User: What surface does this nanobody cover on its target, a DUF3168 domain-containing protein from Sphingomonas?

Target: MSFETALQEAVLVALREVPGTNGVFLERPARASVPYLVLAEMLSADWGAKGIAGREVRLSVRVHDAGESWTRTAALQGEVARALEALPRTIGGWSVGTVMLVRARTARGAGGQWVGTVEFRIRAMEA

Starting nanobody: QVQLVESGGGVVQTGDSLMLSCTVSGHISSSNAIGWFRQTPRKQREFVAAIILSSGRTIYGNSVKGRFTVSRDNAKNMVYLRMNSLKPEDTAVYFCAVADLSRGLGKHAEFWDYWGQGTQVTVSS

Modelled complex:
């Protein structure tokens, strides 16, 4: 199992436990009530020094919501960040050294929706 | 393509333990989760617990966390729900279900693809 596959699974499980959502999905579902989460991107590259197997993953999670206020969207972005920061530091035989919030932003989406984005950088070395 | 058969339901008293079994047949892959839902009359099915087949990771609904344990016997293609410290509120029909993780992991029953027939658990006060 690749680091990326093991990380994706760990992220899905962690995000599934965020309270107050209807689930976590790999693409926007046709029939989910807001709020729900999408693991929107997972971009992976080699990282580390010569002779050391390492991976860097940039991942984005979107909070899909609606309503007059962005307050619930922002609160859920905070819960997402906390869930990712609490990921295990051993994932799929890889030692995770870095879990860093890169940015968060909240924006009005199409059709009067709210979309909160949380982006993380994760670095790991093969154990 | 996937068939699920629950067993082990029955009538027990408050504080008792009970173990449900789900026999799984047909095409199952490591990209699946097998889970338990429960339903009372006039209510939607409530998520109880699940196990991820590739890693053995488990997920629990808040109302059962700490009391229920989901586990798997790969050799027998069986998934179990051990229910401890049962309360009258746990009275329900319990269903086993399968989801494909390639679409994510929705909390509501509509995101789970295959279902068993259900087994009744009744907890007397």
């Amino acid at each position: 199992m690749s680091f990326e596959t093991a990380l994706q699974e760990a992220v899905l499980v962690a995000l599934r436990e965020v309270p107050g959502t209807n689930g976590v999905f790999l693409e926007r579902p046709a029939r989910a009530s807001v709020p729900y989460l999408v693991l929107a991107e997972m971009l992976s590259a080699d990282w580390g020094a010569k002779g050391i197997a390492g991976r860097e993953v940039r991942l984005s999670v979107r909070v899909h919501d609606a309503g007059e206020s962005w307050t619930r969207t922002a609160a859920l972005q905070g819960e997402v960040a906390r869930a990712l920061e609490a990921l295990p530091r051993t994932i799929g035989g890889w030692s995770v050294g870095t879990v860093m919030l890169v940015r968060a932003r909240t924006a009005r989406g199409a059709g009067g929706q709210w979309v909160g984005t949380v982006e993380f950088r994760i670095r790991a070395m093969e154990a | 393509q996937v068939q699920l058969v629950e067993s082990g339901g029955g009538v027990v008293q408050t504080g008792d333990s009970l173990m449900l079994s789900c026999t799984v047949s047909g095409h199952i892959s490591s990209s699946n989760a097998i889970g338990w839902f429960r339903q009372t009359p006039r209510k939607q099915r409530e998520f109880v617990a699940a196990i991820i087949l590739s890693s053995g990771r488990t997920i629990y609904g808040n109302s059962v966390k700490g009391r229920f344990t989901v586990s798997r016997d790969n050799a027998k293609n069986m998934v179990y729900l051990r229910m401890n410290s049962l309360k009258p509120e746990d009275t329900a029909v319990y269903f086993c279900a399968v989801a494909d993780l390639s679409r994510g992991l929705g909390k509501h029953a509509e995101f789970w693809d295959y279902w068993g027939q259900g087994t009744q658990v009744t907890v007397s006060s």

Expert: It covers a helix face bearing Glu9, Val13 and Arg16, the following loop through Asn22, a strand with Val24 and Phe25, and nearby Arg31 and Ala32. The binder's CDR2 loop meets the helix, while CDR3 reaches the loop and strand. Numbering is sequential along each chain, not an antibody scheme. All structures and changes in binding here come from computation, not measurement.

User: What happens with binder mutations Leu105 to Trp and Glu110 to Gln?

Expert: In CDR3, Leu105 rests against target Arg16 and uses its backbone to hydrogen-bond with Arg16 and Val24. Glu110 forms a salt bridge with target Arg31. The mutant underperforms the starting nanobody in silico, so that remains the working design. No reliable binding arrangement emerges. Added bulk or lost charge could be responsible.

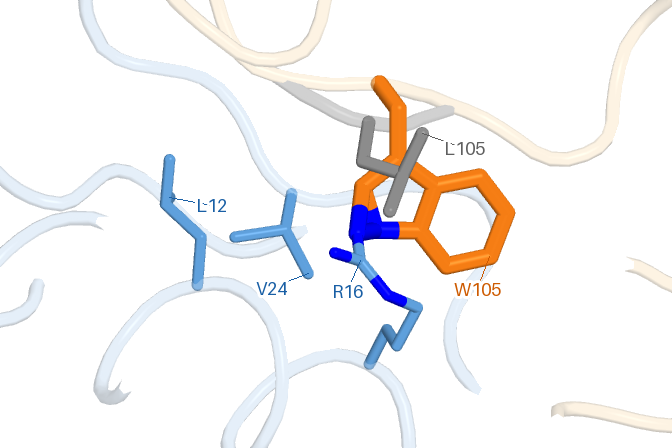
Leu105 to Trp, with the old side chain gray, the new one orange, and target Leu12, Arg16 and Val24 blue. Each close-up shows one of several predicted models, with close polar atoms joined by dashes; only those that persist from model to model count as bonds in the text.

User: And Ile52 to Thr with Lys107 to Asp?

Expert: Ile52 in CDR2 touches target Glu9. Lys107 in CDR3 hydrogen-bonds to the target backbone at Arg16, Val18, Thr21 and Asn22. This pair underperforms in silico, and its placement is uncertain. Backbone carbonyls suit lysine's long, positive side chain, so a short, negative aspartate is plausibly a poor substitute, though Thr52 may contribute.

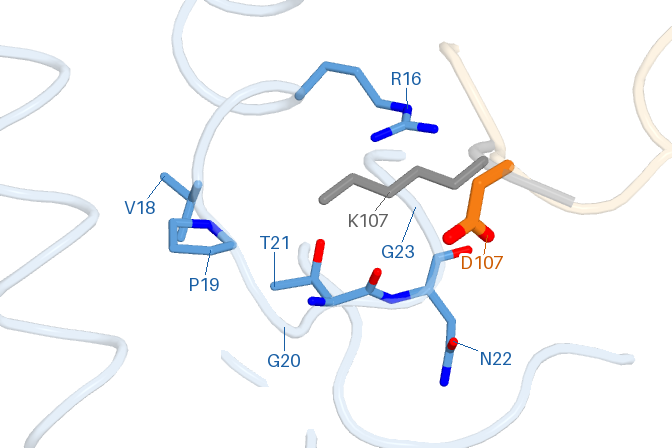
Lys107 to Asp beside target Arg16, Val18, Thr21 and Asn22.

User: What about Gly104 to Leu and Gly106 to His?

Expert: Both CDR3 glycines skim the target strand around Val24 and Phe25. In silico, the mutant underperforms the working design. Its contacts cannot be trusted, but glycine allows close approach and unusual backbone angles, which this loop may need.

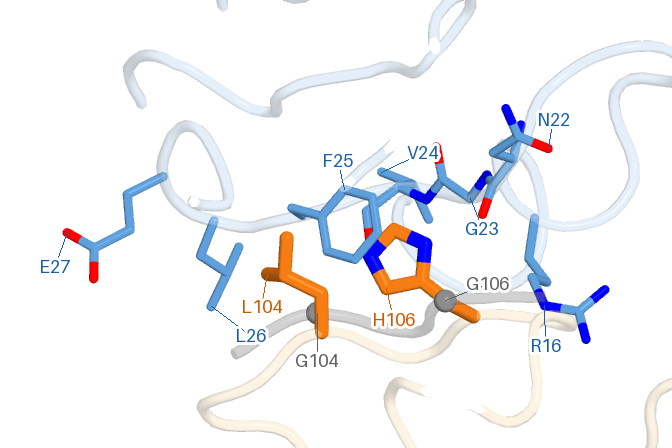
Gly104 to Leu and Gly106 to His, overlaid on the earlier pose near target Asn22 through Glu27.

User: How do Ser102 to Thr and Leu105 to Pro fare?

Expert: Ser102 in CDR3 grazes target Leu26, while Leu105 pairs its backbone with target Val24. The combination underperforms in silico, with no dependable pose. Proline lacks an amide hydrogen and restricts the backbone, so it might disrupt that pairing, although its effect is not isolated.

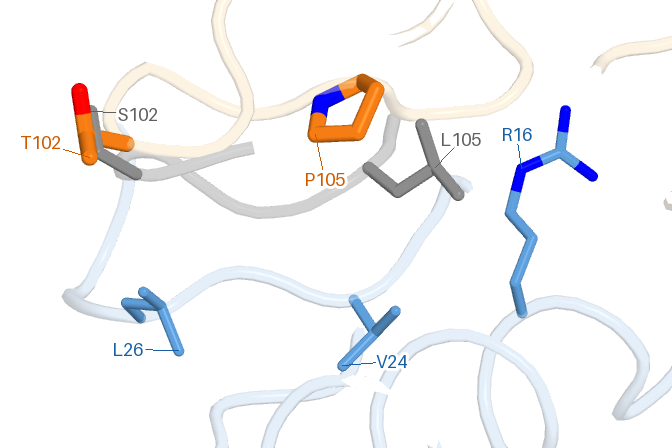
Ser102 to Thr and Leu105 to Pro, overlaid on the earlier pose near target Arg16, Val24 and Leu26.

User: Suppose we pair Leu105 to Phe with Phe111 to Asp?

Expert: Leu105 adjoins target Arg16, and Phe111 in CDR3 covers target Phe25 and Ala32. The mutant underperforms in silico and cannot be placed reliably. Aspartate would put charge against a nonpolar patch, and a ring at 105 might also fit badly.

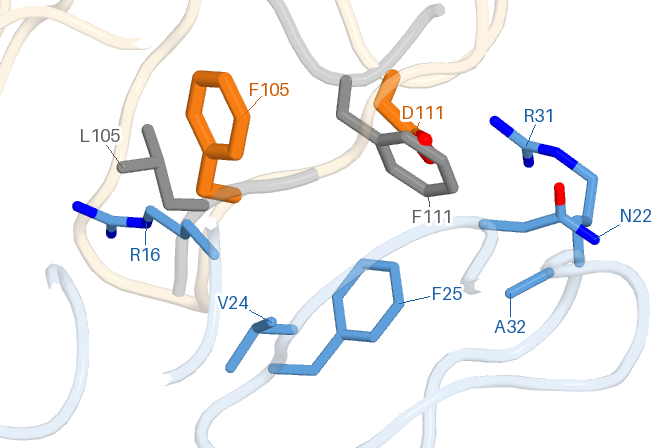
Leu105 to Phe and Phe111 to Asp with target Arg16, Val24, Phe25 and Ala32.

User: What of Gly106 to Val with Lys107 to Trp?

Expert: Gly106 lightly touches the target strand, and Lys107 bonds into the preceding target loop. Replacing them gives a mutant that underperforms in silico, leaving its geometry unclear. Valine may crowd the strand, and tryptophan is unlikely to reproduce lysine's hydrogen bonds.

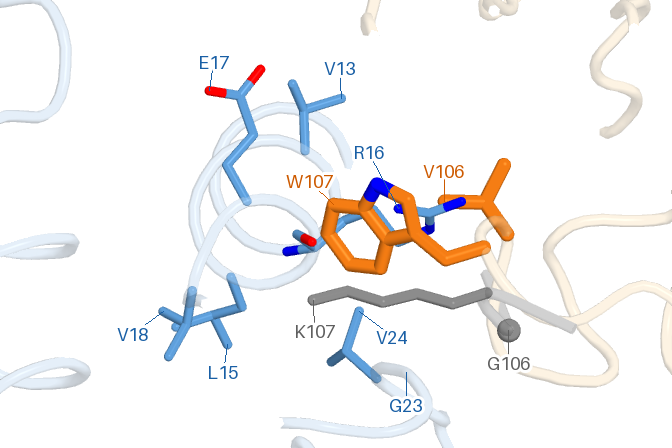
Gly106 to Val and Lys107 to Trp, overlaid on the earlier pose near target Arg16, Val18, Gly23 and Val24.

User: And Ser102 to Ala with Leu105 to Phe?

Expert: Ser102 has only marginal contact with target Leu26, whereas Leu105 engages target Arg16 and Val24. The pair underperforms in silico, without a trustworthy structure. Both mutants containing Phe105 fall behind, casting suspicion on the ring, though neither tests it alone.

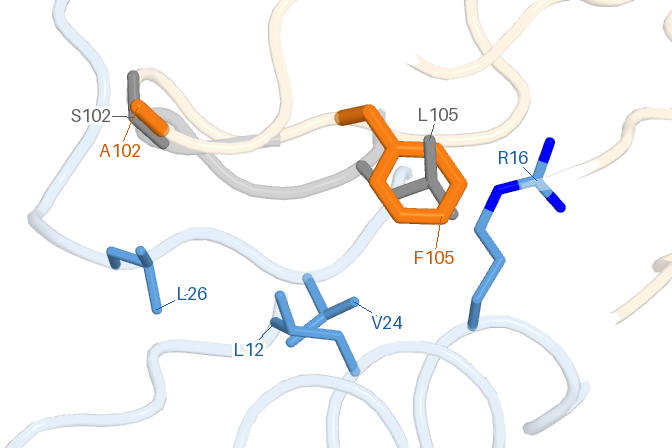
Ser102 to Ala and Leu105 to Phe, overlaid on the earlier pose near target Leu12, Arg16, Val24 and Leu26.

User: What do Ile52 to Phe and Leu105 to Ile do?

Expert: The original residues lie against target Glu9 and Arg16, respectively. In silico this mutant underperforms, and no clear pose is found. Both positions stay hydrophobic, which suggests that size or branching matters at one or both.

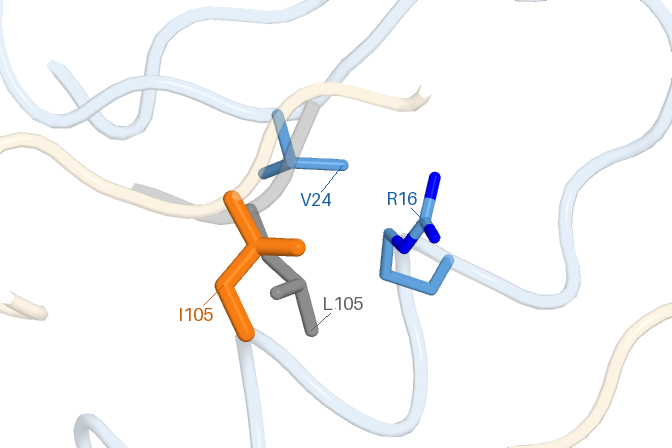
Leu105 to Ile beside target Arg16 and Val24.

User: How about Leu101 to Trp and Ser102 to Arg?

Expert: Leu101 in CDR3 brushes target Glu9, Leu12 and Leu26, and Ser102 just reaches Leu26. The mutant outperforms the starting nanobody in silico and becomes the working design. Trp101 settles against target Glu9 and Leu12, while Arg102 remains peripheral. Binder Arg57 also gains a salt bridge to target Glu9, and Leu105 meets target Val13. Fuller coverage of the helix may explain the gain, but neither mutation can be credited alone.

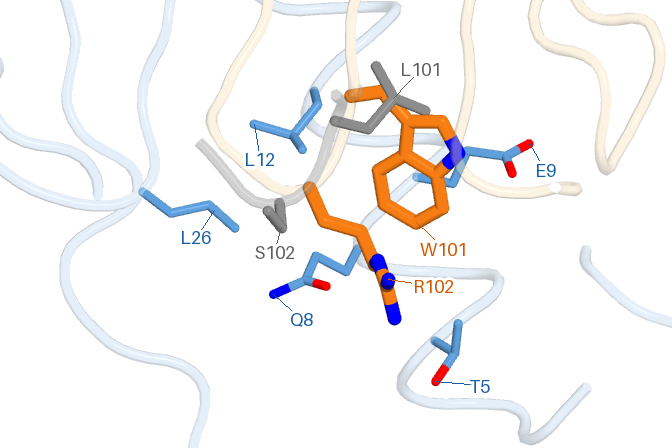
Leu101 to Trp and Ser102 to Arg near target Glu9, Leu12 and Leu26.

User: What follows from Ser54 to Lys and Lys107 to Asn?

Expert: Ser54 in CDR2 hydrogen-bonds to target Glu9. Lys107 bonds to target Val18 and Thr21, though it sits near the like charge of Arg16. Against the new working design, the mutant underperforms in silico. Lys54 touches target Met1 instead of Glu9. Asn107 bonds to target Arg16 and keeps Asn22, but loses Val18 and Thr21. Binder His108 also releases target Asn22, and Leu105 leaves Val13. These losses apparently outweigh any relief of repulsion.

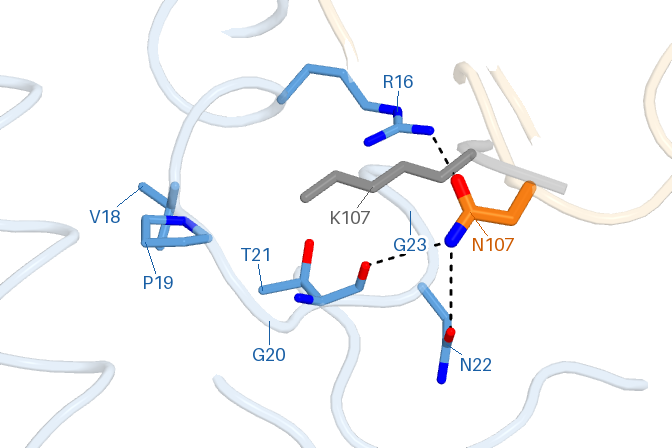
Lys107 to Asn beside target Arg16, Val18, Thr21 and Asn22.

User: And Ile52 to Asn with Ser54 to Lys?

Expert: Ile52 now contacts target Glu9 and Val13, and Ser54 bonds to Glu9. This mutant underperforms in silico by a wide margin, with no credible placement. Giving up both a nonpolar contact and a short hydrogen-bond donor may unseat CDR2.

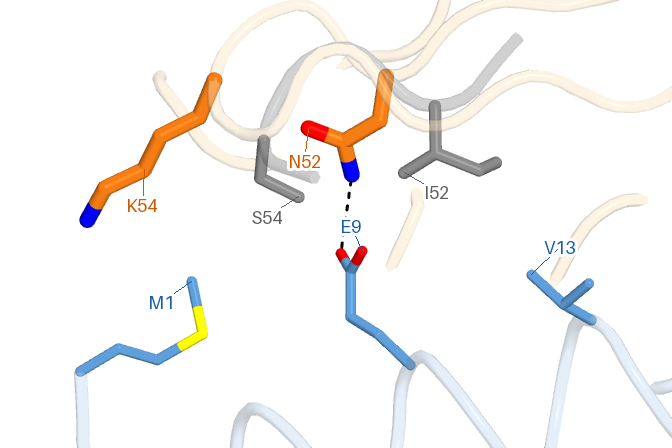
Ile52 to Asn and Ser54 to Lys near target Met1, Glu9 and Val13.

User: What about Gly104 to Tyr and Gly106 to Ile?

Expert: Both glycines make glancing contact with target Val24 and Phe25. The mutant underperforms heavily in silico, and its interface is unresolved. As with the earlier replacements here, at least one position seems to need glycine's small size or flexibility.

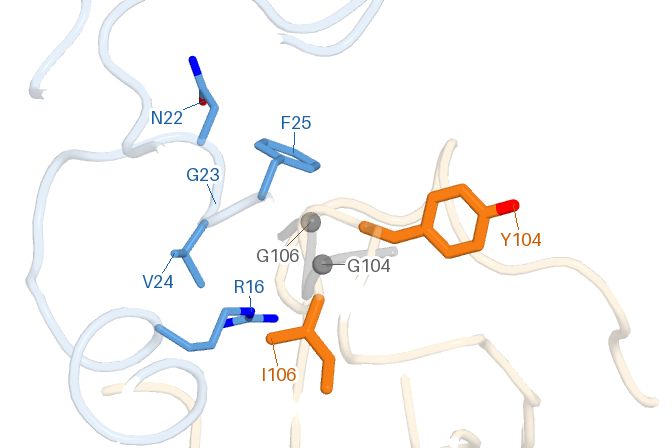
Gly104 to Tyr and Gly106 to Ile, overlaid on the earlier pose near target Arg16 and Asn22 through Phe25.

User: How do Ser54 to Arg and Arg57 to Lys compare?

Expert: Both CDR2 residues engage target Glu9, Ser54 by a hydrogen bond and Arg57 by a salt bridge. Arg57 also lies across target Ala10 and Val13. In silico, the mutant greatly underperforms the working design. No reliable contacts are available to explain why, but positive charge near Glu9 is apparently not enough.

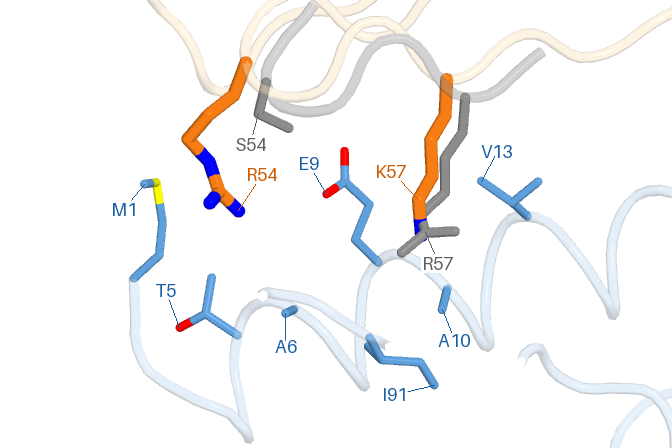
Ser54 to Arg and Arg57 to Lys near target Met1, Glu9, Ala10 and Val13.

User: What happens with Ile52 to Met and His108 to Val?

Expert: Ile52 sits against target Glu9 and Val13, while His108 in CDR3 touches and hydrogen-bonds to target Asn22. The mutant roughly matches the working design in silico and is not carried forward. Met52 keeps the same partners, Val108 makes no lasting contact, and binder Trp101 gains a hydrogen bond to target Glu9. The histidine may be dispensable, or its loss may be offset.

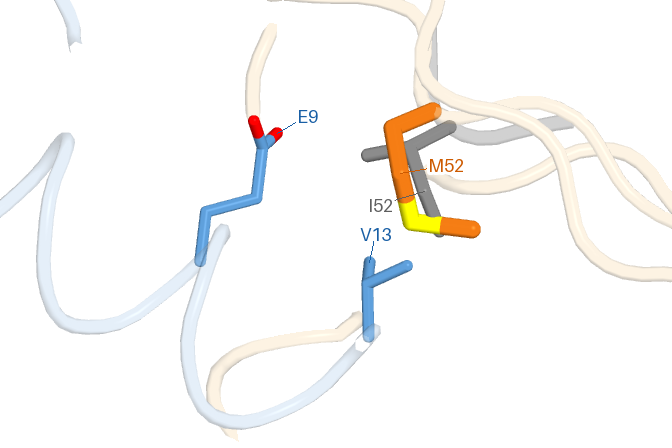
Ile52 to Met beside target Glu9 and Val13.

User: And Arg57 to Leu with His108 to Gly?

Expert: Arg57 has its salt bridge to target Glu9 and covers Ala10 and Val13, and His108 bonds to target Asn22. This mutant outperforms the working design in silico and replaces it. Leu57 lies against Glu9, Ala10 and Val13, Gly108 hardly reaches Asn22, and binder Ile52 loses contact with Glu9. Leucine plausibly suits this largely nonpolar stretch of helix, although added freedom at 108 could also help.

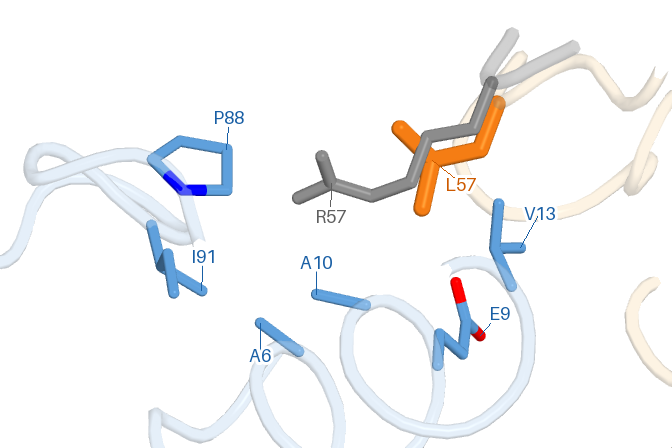
Arg57 to Leu near target Glu9, Ala10 and Val13.

User: What about Trp101 to Leu and Arg102 to Gly?

Expert: Trp101 leans on target Glu9 and Leu12, and Arg102 grazes target Leu26. In silico the pair outperforms the working design, so both mutations are kept. Leu101 contacts Glu9, while Gly102 stays at the margin. Binder Ile52 regains target Glu9 as Leu57 leaves it, and target Arg16 loses its contact with Ile59 and its hydrogen bond with Leu105. These contacts do not explain the gain. Glycine may let the loop relax, and tryptophan appears unnecessary in this setting.

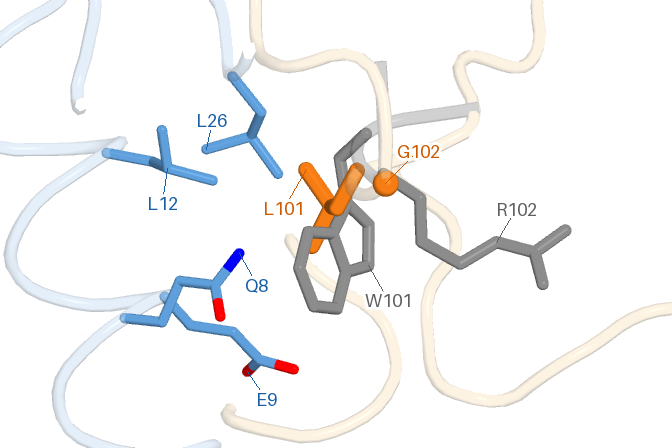
Trp101 to Leu and Arg102 to Gly near target Gln8, Glu9, Leu12 and Leu26.

User: How do Ile52 to Leu and Leu57 to Val fare?

Expert: Ile52 covers target Glu9 and Val13, and Leu57 covers Ala10 and Val13. The mutant underperforms sharply in silico. Leu52 retains only Glu9, Val57 scarcely reaches the helix, and binder Leu101 loses target Glu9. Packing around Val13 seems to depend on side-chain length and branching.

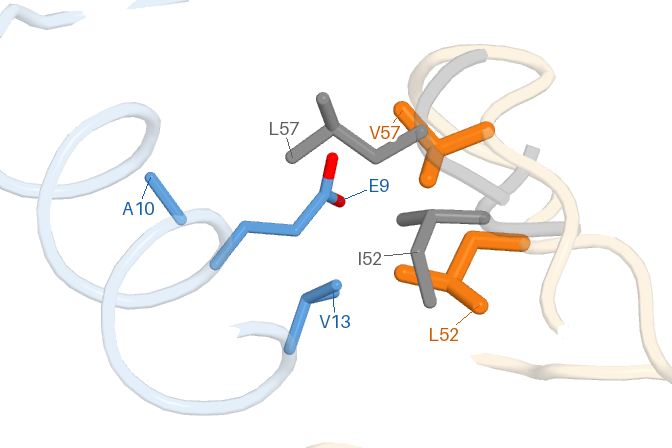
Ile52 to Leu and Leu57 to Val beside target Glu9, Ala10 and Val13.

User: And Ser55 to Phe with Leu105 to Ile?

Expert: Ser55 in CDR2 hydrogen-bonds to target Glu9. Leu105 nestles among target Leu12, Val13 and Arg16 and pairs with the Val24 backbone. In silico, this mutant underperforms by a large margin. The binder adopts a different pose, with Phe55 against target Ala74, Gln77, Gly78 and Ala104, and Ile105 bonded backbone to backbone with that same Ala104. The lost hydroxyl, the altered branching or both may disfavor the original site.

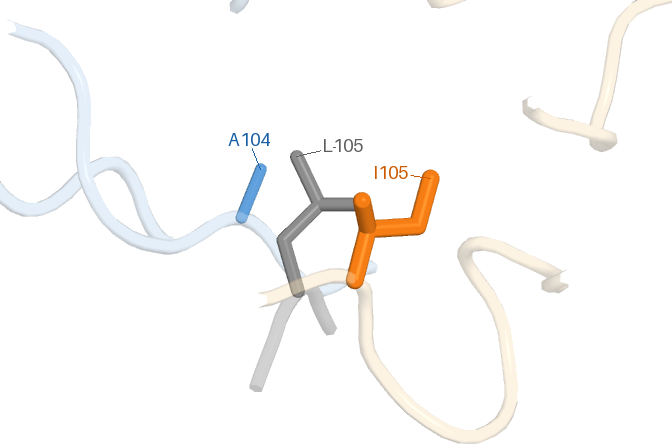
Leu105 to Ile near target Ala104, with the old binder overlaid on the new pose.

User: Which design comes out best overall?

Expert: The working design carrying Arg57 to Leu, Ser102 to Gly and His108 to Gly, with position 101 back to leucine. It far outperforms the starting nanobody in silico, and its interface is predicted with confidence.

Its sequence: QVQLVESGGGVVQTGDSLMLSCTVSGHISSSNAIGWFRQTPRKQREFVAAIILSSGLTIYGNSVKGRFTVSRDNAKNMVYLRMNSLKPEDTAVYFCAVADLGRGLGKGAEFWDYWGQGTQVTVSS

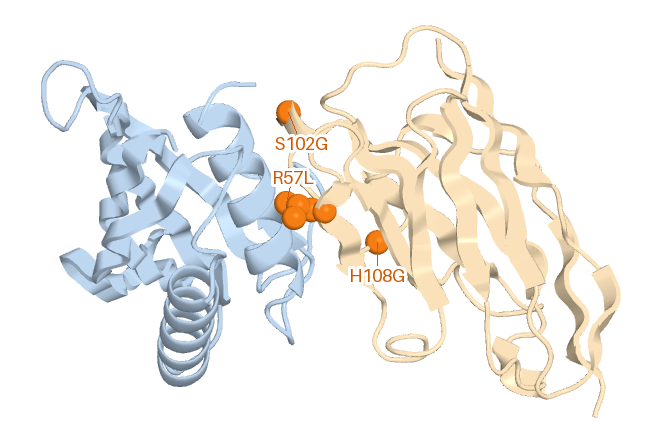
The whole final complex, with the target pale blue, the binder pale orange and side chains that differ from the start as orange spheres.

User: What does this target want from a binder?

Expert: Along the helix, the predictions favor well-fitted nonpolar side chains around target Val13, supplied by binder Ile52, Leu57 and Ile59, with methionine apparently tolerated at 52. They favor small hydroxyls at binder 54 and 55 for hydrogen bonds to target Glu9, with Leu101 alongside.

In CDR3, they favor Leu105 against the helix and paired with the target strand, Lys107 reaching the backbone of the target loop, and Phe111 over target Phe25, Arg31 and Ala32. Glycines at binder 102, 104, 106 and 108 may help these anchors settle.

Because the mutations come in pairs, individual preferences remain inferences. With that limit, the predictions argue against enlarging 104 and 106 together, placing rings or isoleucine at 105, replacing Lys107, putting aspartate at 111, adding bulk at 54 or 55, and using polar residues at 52 or valine at 57.